# Nanobody variants against a PTS EIIB type-2 domain

A loop methionine stood out on the target, a PTS EIIB type-2 domain-containing protein, because the starting nanobody gathered much of its CDR2 around that one flexible, nonpolar side chain. Every structure and effect described here was computed, and none has been confirmed by experiment.

Target sequence: MKQKLIVACGSGVATSQTIASKIASQFEDDGIDFVVEAVDYKSIQNELPSAGIYVYVAQPDEAVLAKADELGIKVFPGIPFLTGMGMAEVYQEIVTVINERG

Starting nanobody: EVQVVESGGGLVQPGGSLRLSCAASGFTFDSYIENIGWYRQAPGNQHERVAIIDIRGRVEYPDSVKGRFTISRDNAKNTGYLQMNSLKSEDTAVYYCATYILDADENVYLYWGQGTQVTVSS

This is the structural model for those sequences.
């Protein structure tokens, strides 16, 4: 099973690509070797089984959250990475999850 | 078309106060402002964020302005405010409003205003 963080937003993936780039850059600065991938939310059900961490832009549907929980996938908000507001806290929680899987 | 317009800048003596406004308009149906931020840039410097507020009213400030600046928002008017008290000469800068708008496609777009000059001088 891949150790992967996915970022999902609506059509076009523009917002998720921006968030993914910021997370990947921070991982590189911290020496974290973890895959970061931006995906379209319409593909989320197909992408979840390959992920350990899911970062959302808009609140996911109830069915998506239930599937993530069933699969043991940790879910975090993505907007803090756009705004910087609360970013350090969310990022630290993500790093904690990655370290626990180690 | 989304437009962001700042107002309220000007010349003030040290210790004085100013209130900046940031009015956003032109969004499509089902779009809304997620966050409003105020940034400033003095000559020769990078932009510095001086306040940000989210849709629920949670705020953050850097230490350089904490206790002196207060951000607020009026969601019905799509307007943000920055109250700046106890102004110092080092607060002199162009102040920019940034709006983070979540659209119906579940993407977030950033829109900047044109900037408003704040000058703190004896």
């Amino acid at each position: 099973m891949k150790q992967k963080l996915i970022v999902a937003c609506g059509s076009g993936v523009a917002t998720s690509q921006t968030i993914a780039s910021k997370i990947a850059s921070q991982f590189e600065d911290d020496g974290i070797d973890f895959v970061v991938e931006a995906v379209d939310y319409k593909s989320i059900q197909n992408e979840l089984p390959s992920a350990g961490i899911y970062v959302y832009v808009a609140q996911p549907d109830e069915a998506v959250l239930a599937k993530a929980d069933e699969l043991g996938i940790k879910v975090f908000p993505g907007i803090p990475f756009l705004t910087g507001m609360g970013m350090a806290e969310v990022y630290q929680e993500i790093v904690t999850v990655i370290n626990e899987r180690g | 078309e989304v437009q962001v317009v700042e107002s309220g800048g000007g010349l003030v003596q040290p210790g004085g106060s100013l209130r900046l406004s940031c009015a956003a308009s032109g969004f499509t149906f089902d779009s809304y402002i997620e966050n409003i931020g105020w940034y400033r840039q003095a000559p020769g410097n990078q932009h510095e964020r001086v306040a940000i507020i989210d849709i629920r009213g949670r705020v953050e400030y850097p230490d350089s302005v904490k206790g002196r600046f207060t951000i607020s928002r009026d969601n019905a008017k799509n307007t943000g405010y920055l109250q700046m008290n106890s102004l110092k000469s080092e607060d002199t800068a162009v102040y920019y409003c940034a709006t983070y708008i979540l659209d119906a496609d579940e993407n977030v777009y950033l829109y900047w205003g044109q900037g408003t000059q704040v000058t703190v001088s004896s």

Residues are numbered sequentially along each chain, with no antibody scheme applied. The methionine, target M85, lay against binder I52, D54 and E60. Nearby, the helical target residue T83 met binder N35 and Y100, and its backbone formed a hydrogen bond with R49 of the binder's framework. Binder E34 rested on target I79, while CDR3 residues E106 to V108 reached target S11, T15, A58, I79 and L82. Each trial made one replacement in the parent sequence, meaning the best design up to that point, and was compared with it.

Trial 1. The D54I mutant was predicted to bind the target less avidly than the parent sequence. In CDR2, D54 had rested against target M85, but the isoleucine variant could not be placed reliably on the target. A nonpolar side chain might seem a natural neighbour for methionine, so the result suggested that the aspartate's small size or polarity mattered, perhaps for the shape of its own loop. D54 stayed.

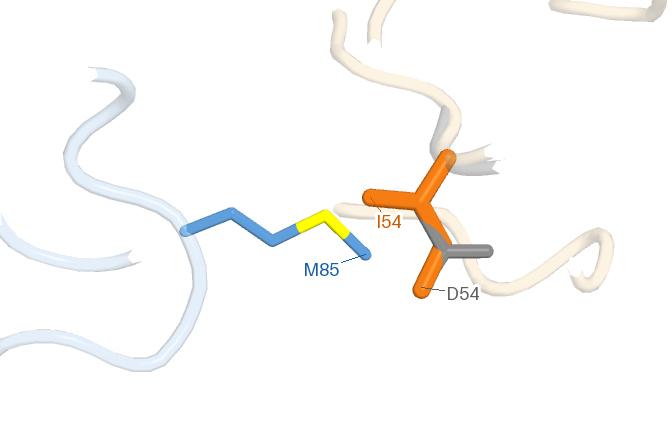
D54I is laid onto the earlier design's pose beside target M85, with the old side chain in gray, the new one in orange and the target residue in blue. The close-ups each come from a single predicted structure, whose polar contacts are dashed; a bond that most other predictions lack is treated as absent in the text.

Trial 2. The V59L replacement left the binder's predicted affinity about the same. This CDR2 valine only grazed target M85, and the leucine did likewise. Slightly lengthening a nonpolar side chain at the fringe of the interface apparently offered little to gain or lose, and the parent sequence kept V59.

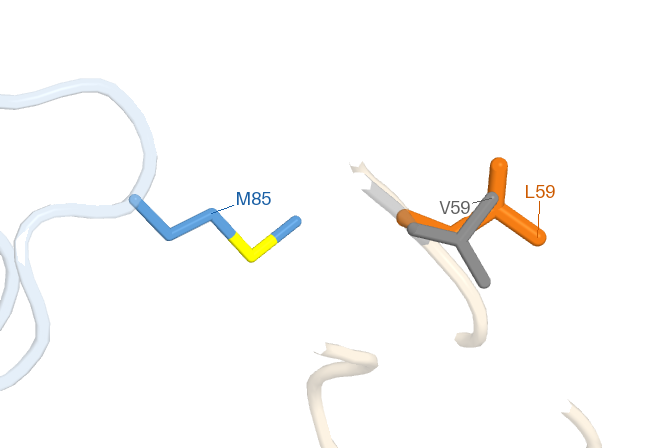
The binder's V59L replacement is shown beside target M85.

Trial 3. Against the target, E60Y made for a worse binder in the predictions. The CDR2 glutamate had lain along target M85 and formed a hydrogen bond with the backbone of target G86. No dependable binding arrangement emerged for the tyrosine variant. A flexible side chain ending in a carboxylate can readily reach a backbone NH, and a rigid ring probably could not reproduce that geometry. E60 was retained.

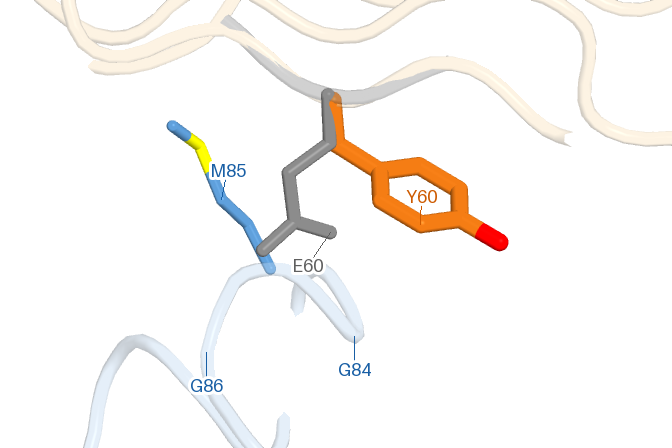
E60Y is overlaid on the earlier design's pose, with target G84, M85 and G86.

Trial 4. The N107Y mutant was expected to bind less avidly than the parent sequence. From CDR3, N107 had formed hydrogen bonds with the backbone of target S11 and T15 and with the T15 side chain, while also resting against T15. The variant's position on the target was uncertain. A compact amide can both donate and accept hydrogen bonds at close range, which likely suited this spot better than a bulky ring. The replacement was dropped.

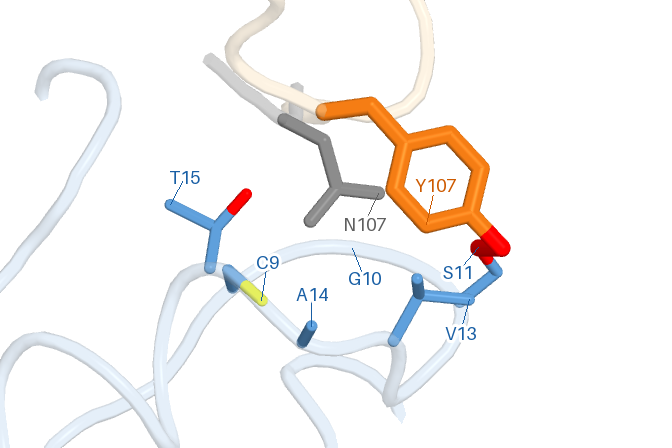
N107Y is shown among target C9, G10, S11, V13, A14 and T15.

Trial 5. In this binder, R58I lowered the computed affinity. The CDR2 arginine had made only glancing contact with target M85, yet the isoleucine variant yielded no trustworthy complex. The contacts did not explain this loss, and R58 remained in place.

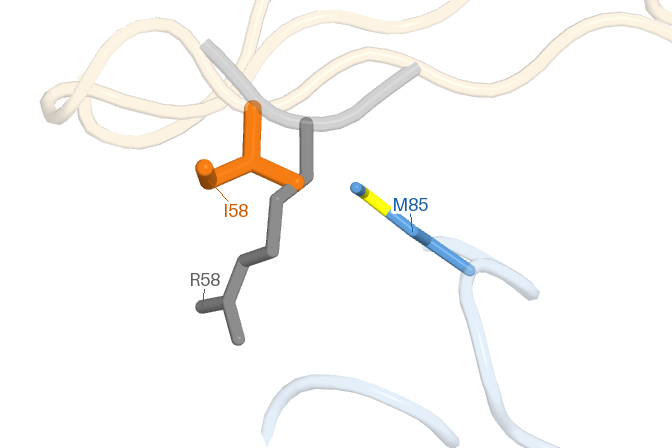
The binder's R58I replacement is shown near target M85.

Trial 6. Y100W made for a better predicted binder against the target. This CDR3 position pressed against target T83 both as tyrosine and as tryptophan, so the gain came without a new partner. The broader indole ring may have covered the threonine more fully or supported the surrounding loop more firmly. W100 was carried forward into the parent sequence.

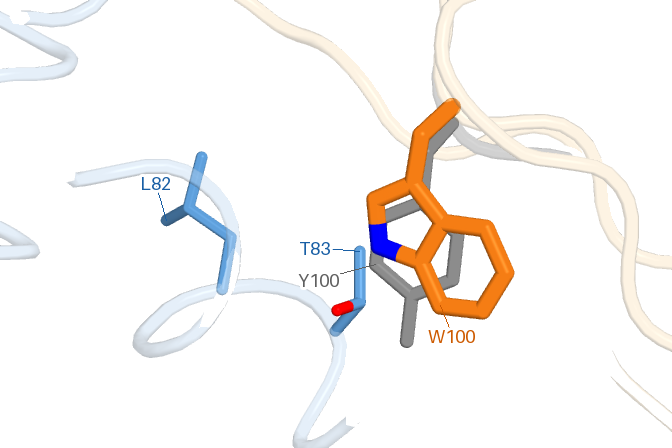
Y100W is shown with target L82 and T83.

Trial 7. The N107F mutant was predicted to hold the target less tightly than the parent sequence. Phenylalanine leaned on target S11 but gave up the asparagine's hydrogen bonds to target S11 and T15. Elsewhere, binder L102 lost contact with target A58, and binder V108 with target I79. As with tyrosine, a ring seemed a poor substitute for the amide, and here it appeared to disturb neighbouring parts of CDR3. N107 was kept.

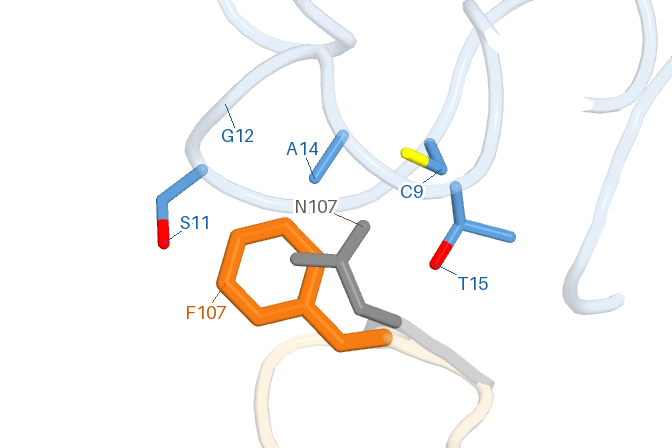
N107F is shown with target C9, S11, G12, A14 and T15.

Trial 8. The W100H replacement sharply lowered the modelled affinity. Tryptophan had covered target T83, whereas the histidine variant had no reliable placement. Histidine is aromatic but smaller and more polar, which suggested that this position depended on the breadth of its ring and on its nonpolar surface. The parent sequence kept W100.

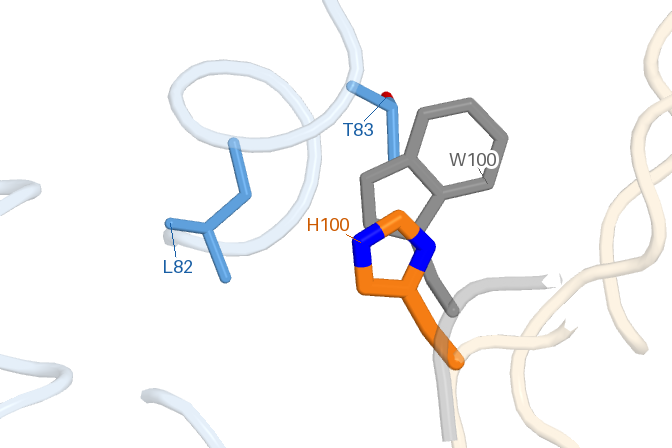
W100H is shown beside target L82 and T83.

Trial 9. Against the target, E106I made for a binder that was predicted to be better. In the parent sequence, this CDR3 glutamate touched target A58 and shared a backbone hydrogen bond with target G10. Isoleucine preserved both and also reached target C9, Y41 and V57, a largely nonpolar group that plausibly favored a branched hydrocarbon over a charge. The loop adjusted as well: binder D105 switched its backbone hydrogen bond from target S11 to G10, and binder N107 lost its packing on target T15 and its bond to that residue's backbone. The new packing seemed to outweigh those losses, and I106 joined W100 in the parent sequence.

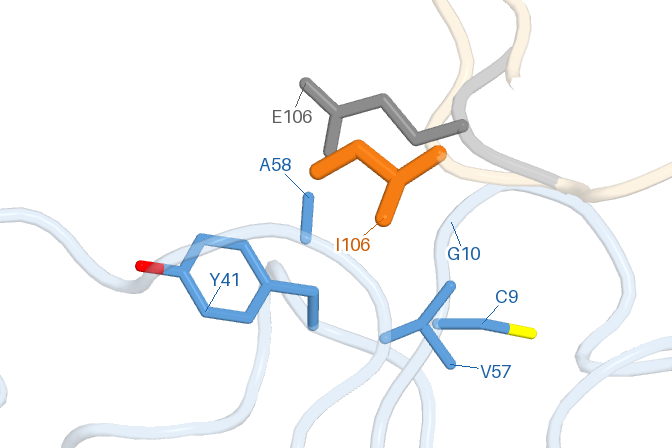
E106I is shown among target C9, G10, Y41, V57 and A58.

Trial 10. The V108L mutant was expected to bind less avidly than the parent sequence. This CDR3 valine had fitted against target T15, I79 and L82, with its backbone hydrogen-bonded to T15. Leucine preserved the bond and the contacts with I79 and L82 but no longer packed against T15. Valine branches closer to the backbone, which may have let it fill space that leucine left open. V108 stayed.

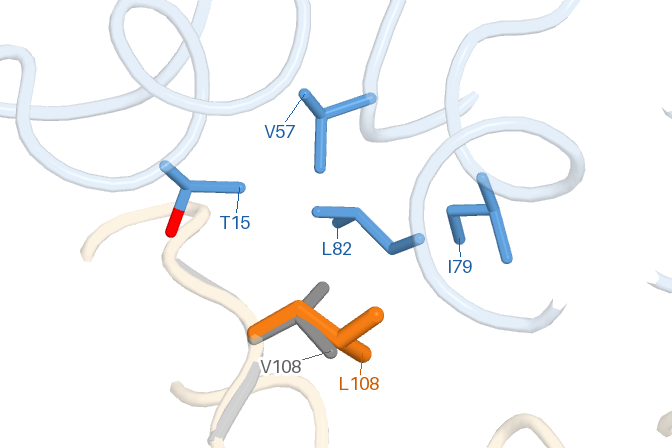
V108L is shown with target T15, V57, I79 and L82.

Trial 11. D54L caused a large drop in this binder's predicted affinity. The aspartate had sat against target M85, and the leucine variant could not be positioned with confidence. Both isoleucine and leucine had now fared poorly here, strengthening the inference that a short polar residue contributed something that extra hydrocarbon could not supply. The replacement was set aside.

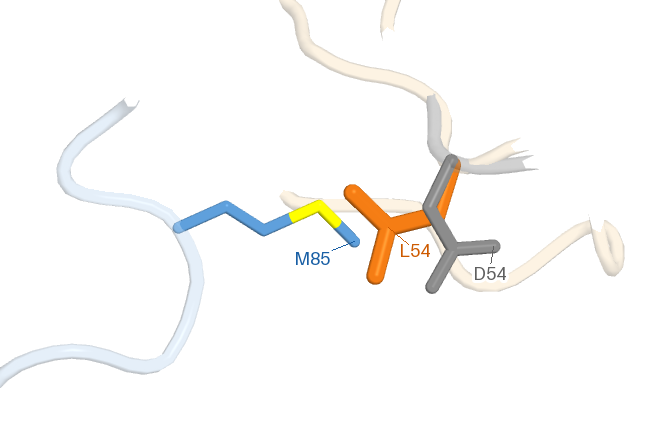
D54L is laid onto the earlier design's pose next to target M85.

Trial 12. W100L made for a far worse binder in the predictions. Where tryptophan had lain against target T83, leucine left no dependable complex to inspect. Taken with the tyrosine and histidine results, this suggested that nonpolar character alone was insufficient and that a large, flat ring was the useful feature. W100 was retained.

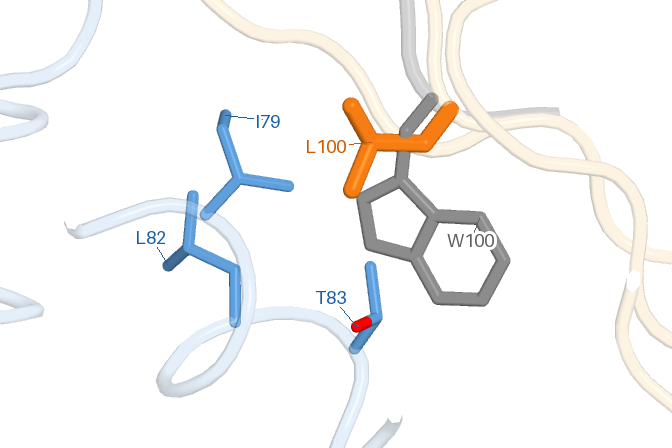
W100L is shown with target I79, L82 and T83.

Trial 13. The I106D mutant was computed to bind less avidly than the parent sequence. Aspartate touched target G10 and A58 but lost the isoleucine's contacts with target C9, Y41 and V57, along with the backbone hydrogen bond to G10. Binder D105 regained its backbone bond with target S11 and also packed against it, while binder N107 recovered its bond to the backbone of target T15. These gains apparently did not compensate, consistent with the earlier preference for isoleucine over glutamate. I106 stayed.

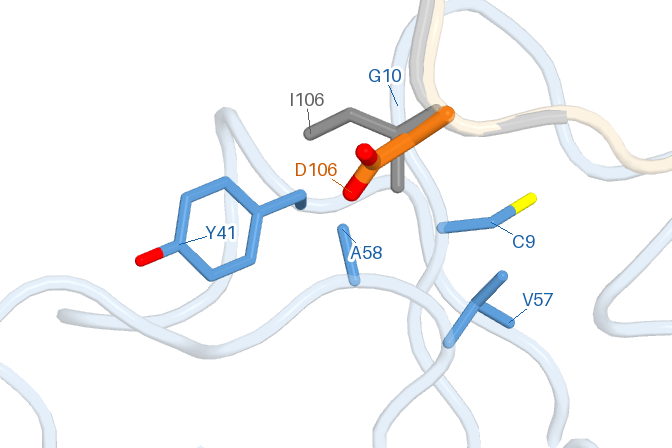
I106D is shown among target C9, G10, Y41, V57 and A58.

Trial 14. The N107D replacement greatly reduced the predicted affinity. Aspartate kept a hydrogen bond with target T15 but lost the one to the backbone of target S11. Binder D105 also lost its backbone bond with target G10, and binder I106 parted from target C9 and V57. Because aspartate is nearly the same size as asparagine, the likely cause was the added charge or the missing amide donor. N107 was kept.

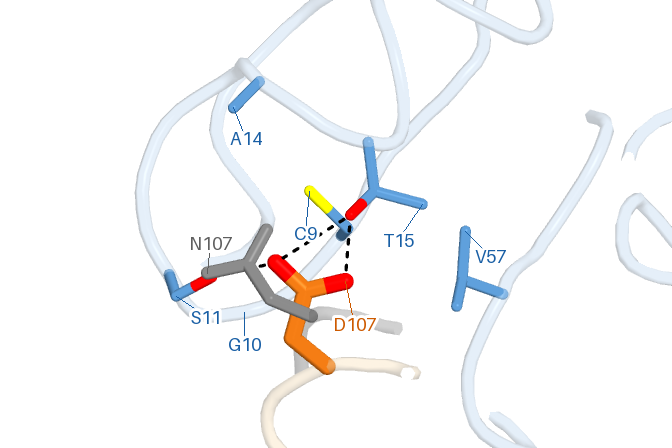
N107D is shown with target C9, G10, S11, A14, T15 and V57.

Trial 15. Against the target, E34Q made for a better binder as modelled. This CDR1 residue rested on target I79 before and after the replacement, so the contacts alone did not account for the gain. Glutamine has much the same shape as glutamate without the charge, and may have been less costly to shield from water beside a nonpolar side chain. Q34 entered the parent sequence alongside W100 and I106.

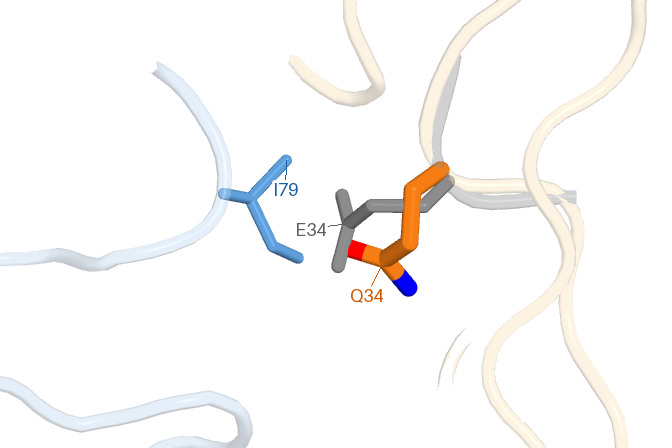
The binder's E34Q replacement is shown beside target I79.

Trial 16. The W100L mutant, now made with Q34 present, was predicted to bind far less avidly than the parent sequence. Tryptophan had still been in contact with target T83, and the leucine variant again lacked a credible placement. The change in CDR1 evidently had not relieved the need for a broad ring in CDR3, and W100 remained.

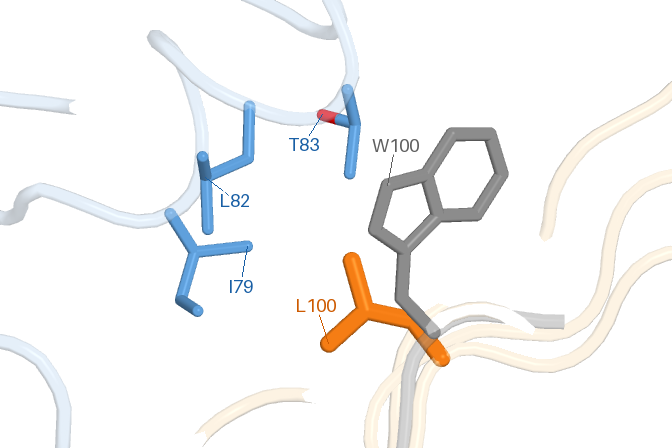
W100L in the Q34 background is shown with target I79, L82 and T83.

Trial 17. In this binder, N35R lowered the expected affinity by a wide margin. The CDR1 asparagine had sat against target T83, and the arginine variant's binding arrangement was unresolved. Binder R49 and W100 already engaged the same threonine, so a long, positively charged side chain may have crowded them or been repelled by R49. The replacement was not carried forward.

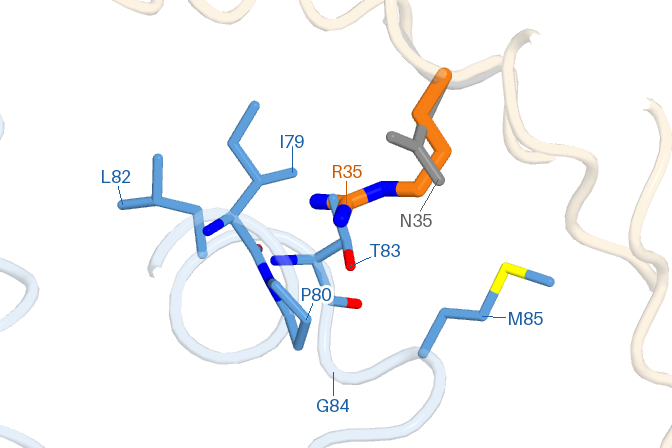
N35R is overlaid on the earlier design's pose, with target I79, P80, L82, T83, G84 and M85.

Trial 18. N107F, made this time alongside Q34 and I106, gave a far worse predicted binder. The ring again rested on target S11, replacing the asparagine's hydrogen bonds to the S11 backbone and to target T15. Binder I106 gained packing against target G10 but lost its backbone bond there, as well as its contacts with target Y41 and V57. As with aspartate, the damage spread to a neighbour, suggesting that asparagine helped hold this stretch of CDR3 in place. N107 stayed.

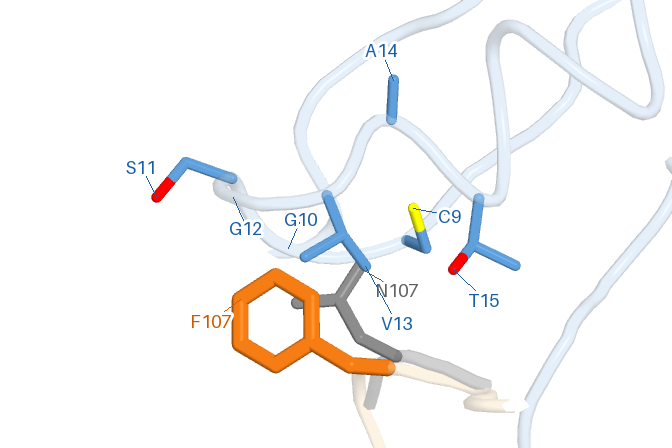
N107F is shown against the target stretch from C9 to T15.

The best design overall was the parent sequence established in trial 15, carrying E34Q, Y100W and E106I. It was predicted to bind far better than the starting nanobody, although confidence in its modelled interface was only moderate.

Final nanobody: EVQVVESGGGLVQPGGSLRLSCAASGFTFDSYIQNIGWYRQAPGNQHERVAIIDIRGRVEYPDSVKGRFTISRDNAKNTGYLQMNSLKSEDTAVYYCATWILDADINVYLYWGQGTQVTVSS

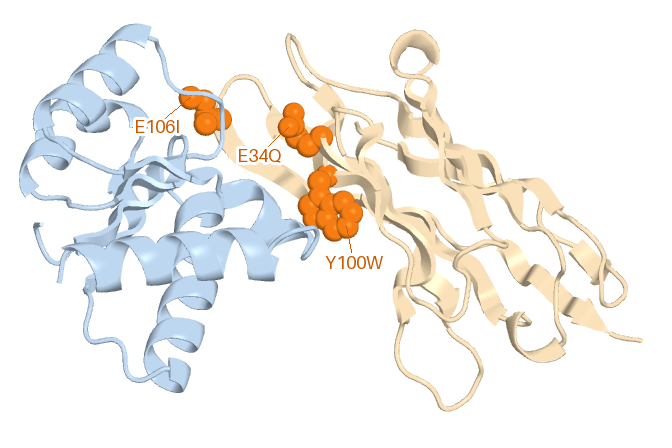
The whole final complex is shown with the target in pale blue, the binder in pale orange and the side chains changed by E34Q, Y100W and E106I as orange spheres.

For this target, the predictions favored a CDR3 that combined nonpolar packing with closely fitted hydrogen bonds. At binder position 106, isoleucine suited the patch formed by target C9, Y41, V57 and A58 better than either acidic residue, while the backbones of binder D105 and I106 bonded to target G10. Binder position 107 favored asparagine's small, neutral amide against target S11 and T15, and aromatic rings or a carboxylate there weakened predicted binding. At binder position 108, valine fitted among target T15, I79 and L82 better than the longer leucine.

Along the target helix bearing I79 and T83, the predictions favored neutral glutamine at binder position 34 and a large aromatic side chain at 100, where tryptophan outperformed tyrosine and was far ahead of histidine and leucine. Binder position 35 did much better with a compact asparagine than with arginine. Binder R49, I52 and L102 contacted target T83, M85 and A58 respectively, but their preferences were not tested.

Around target M85, the predictions favored keeping the binder's charged CDR2 residues D54, R58 and E60, the last with its hydrogen bond to the backbone of target G86. Binder position 59 accepted valine and leucine about equally. The changes to avoid here were those that traded a charged residue for a hydrophobic or aromatic one: despite the methionine's nonpolar character, every such replacement tried lowered the predicted affinity.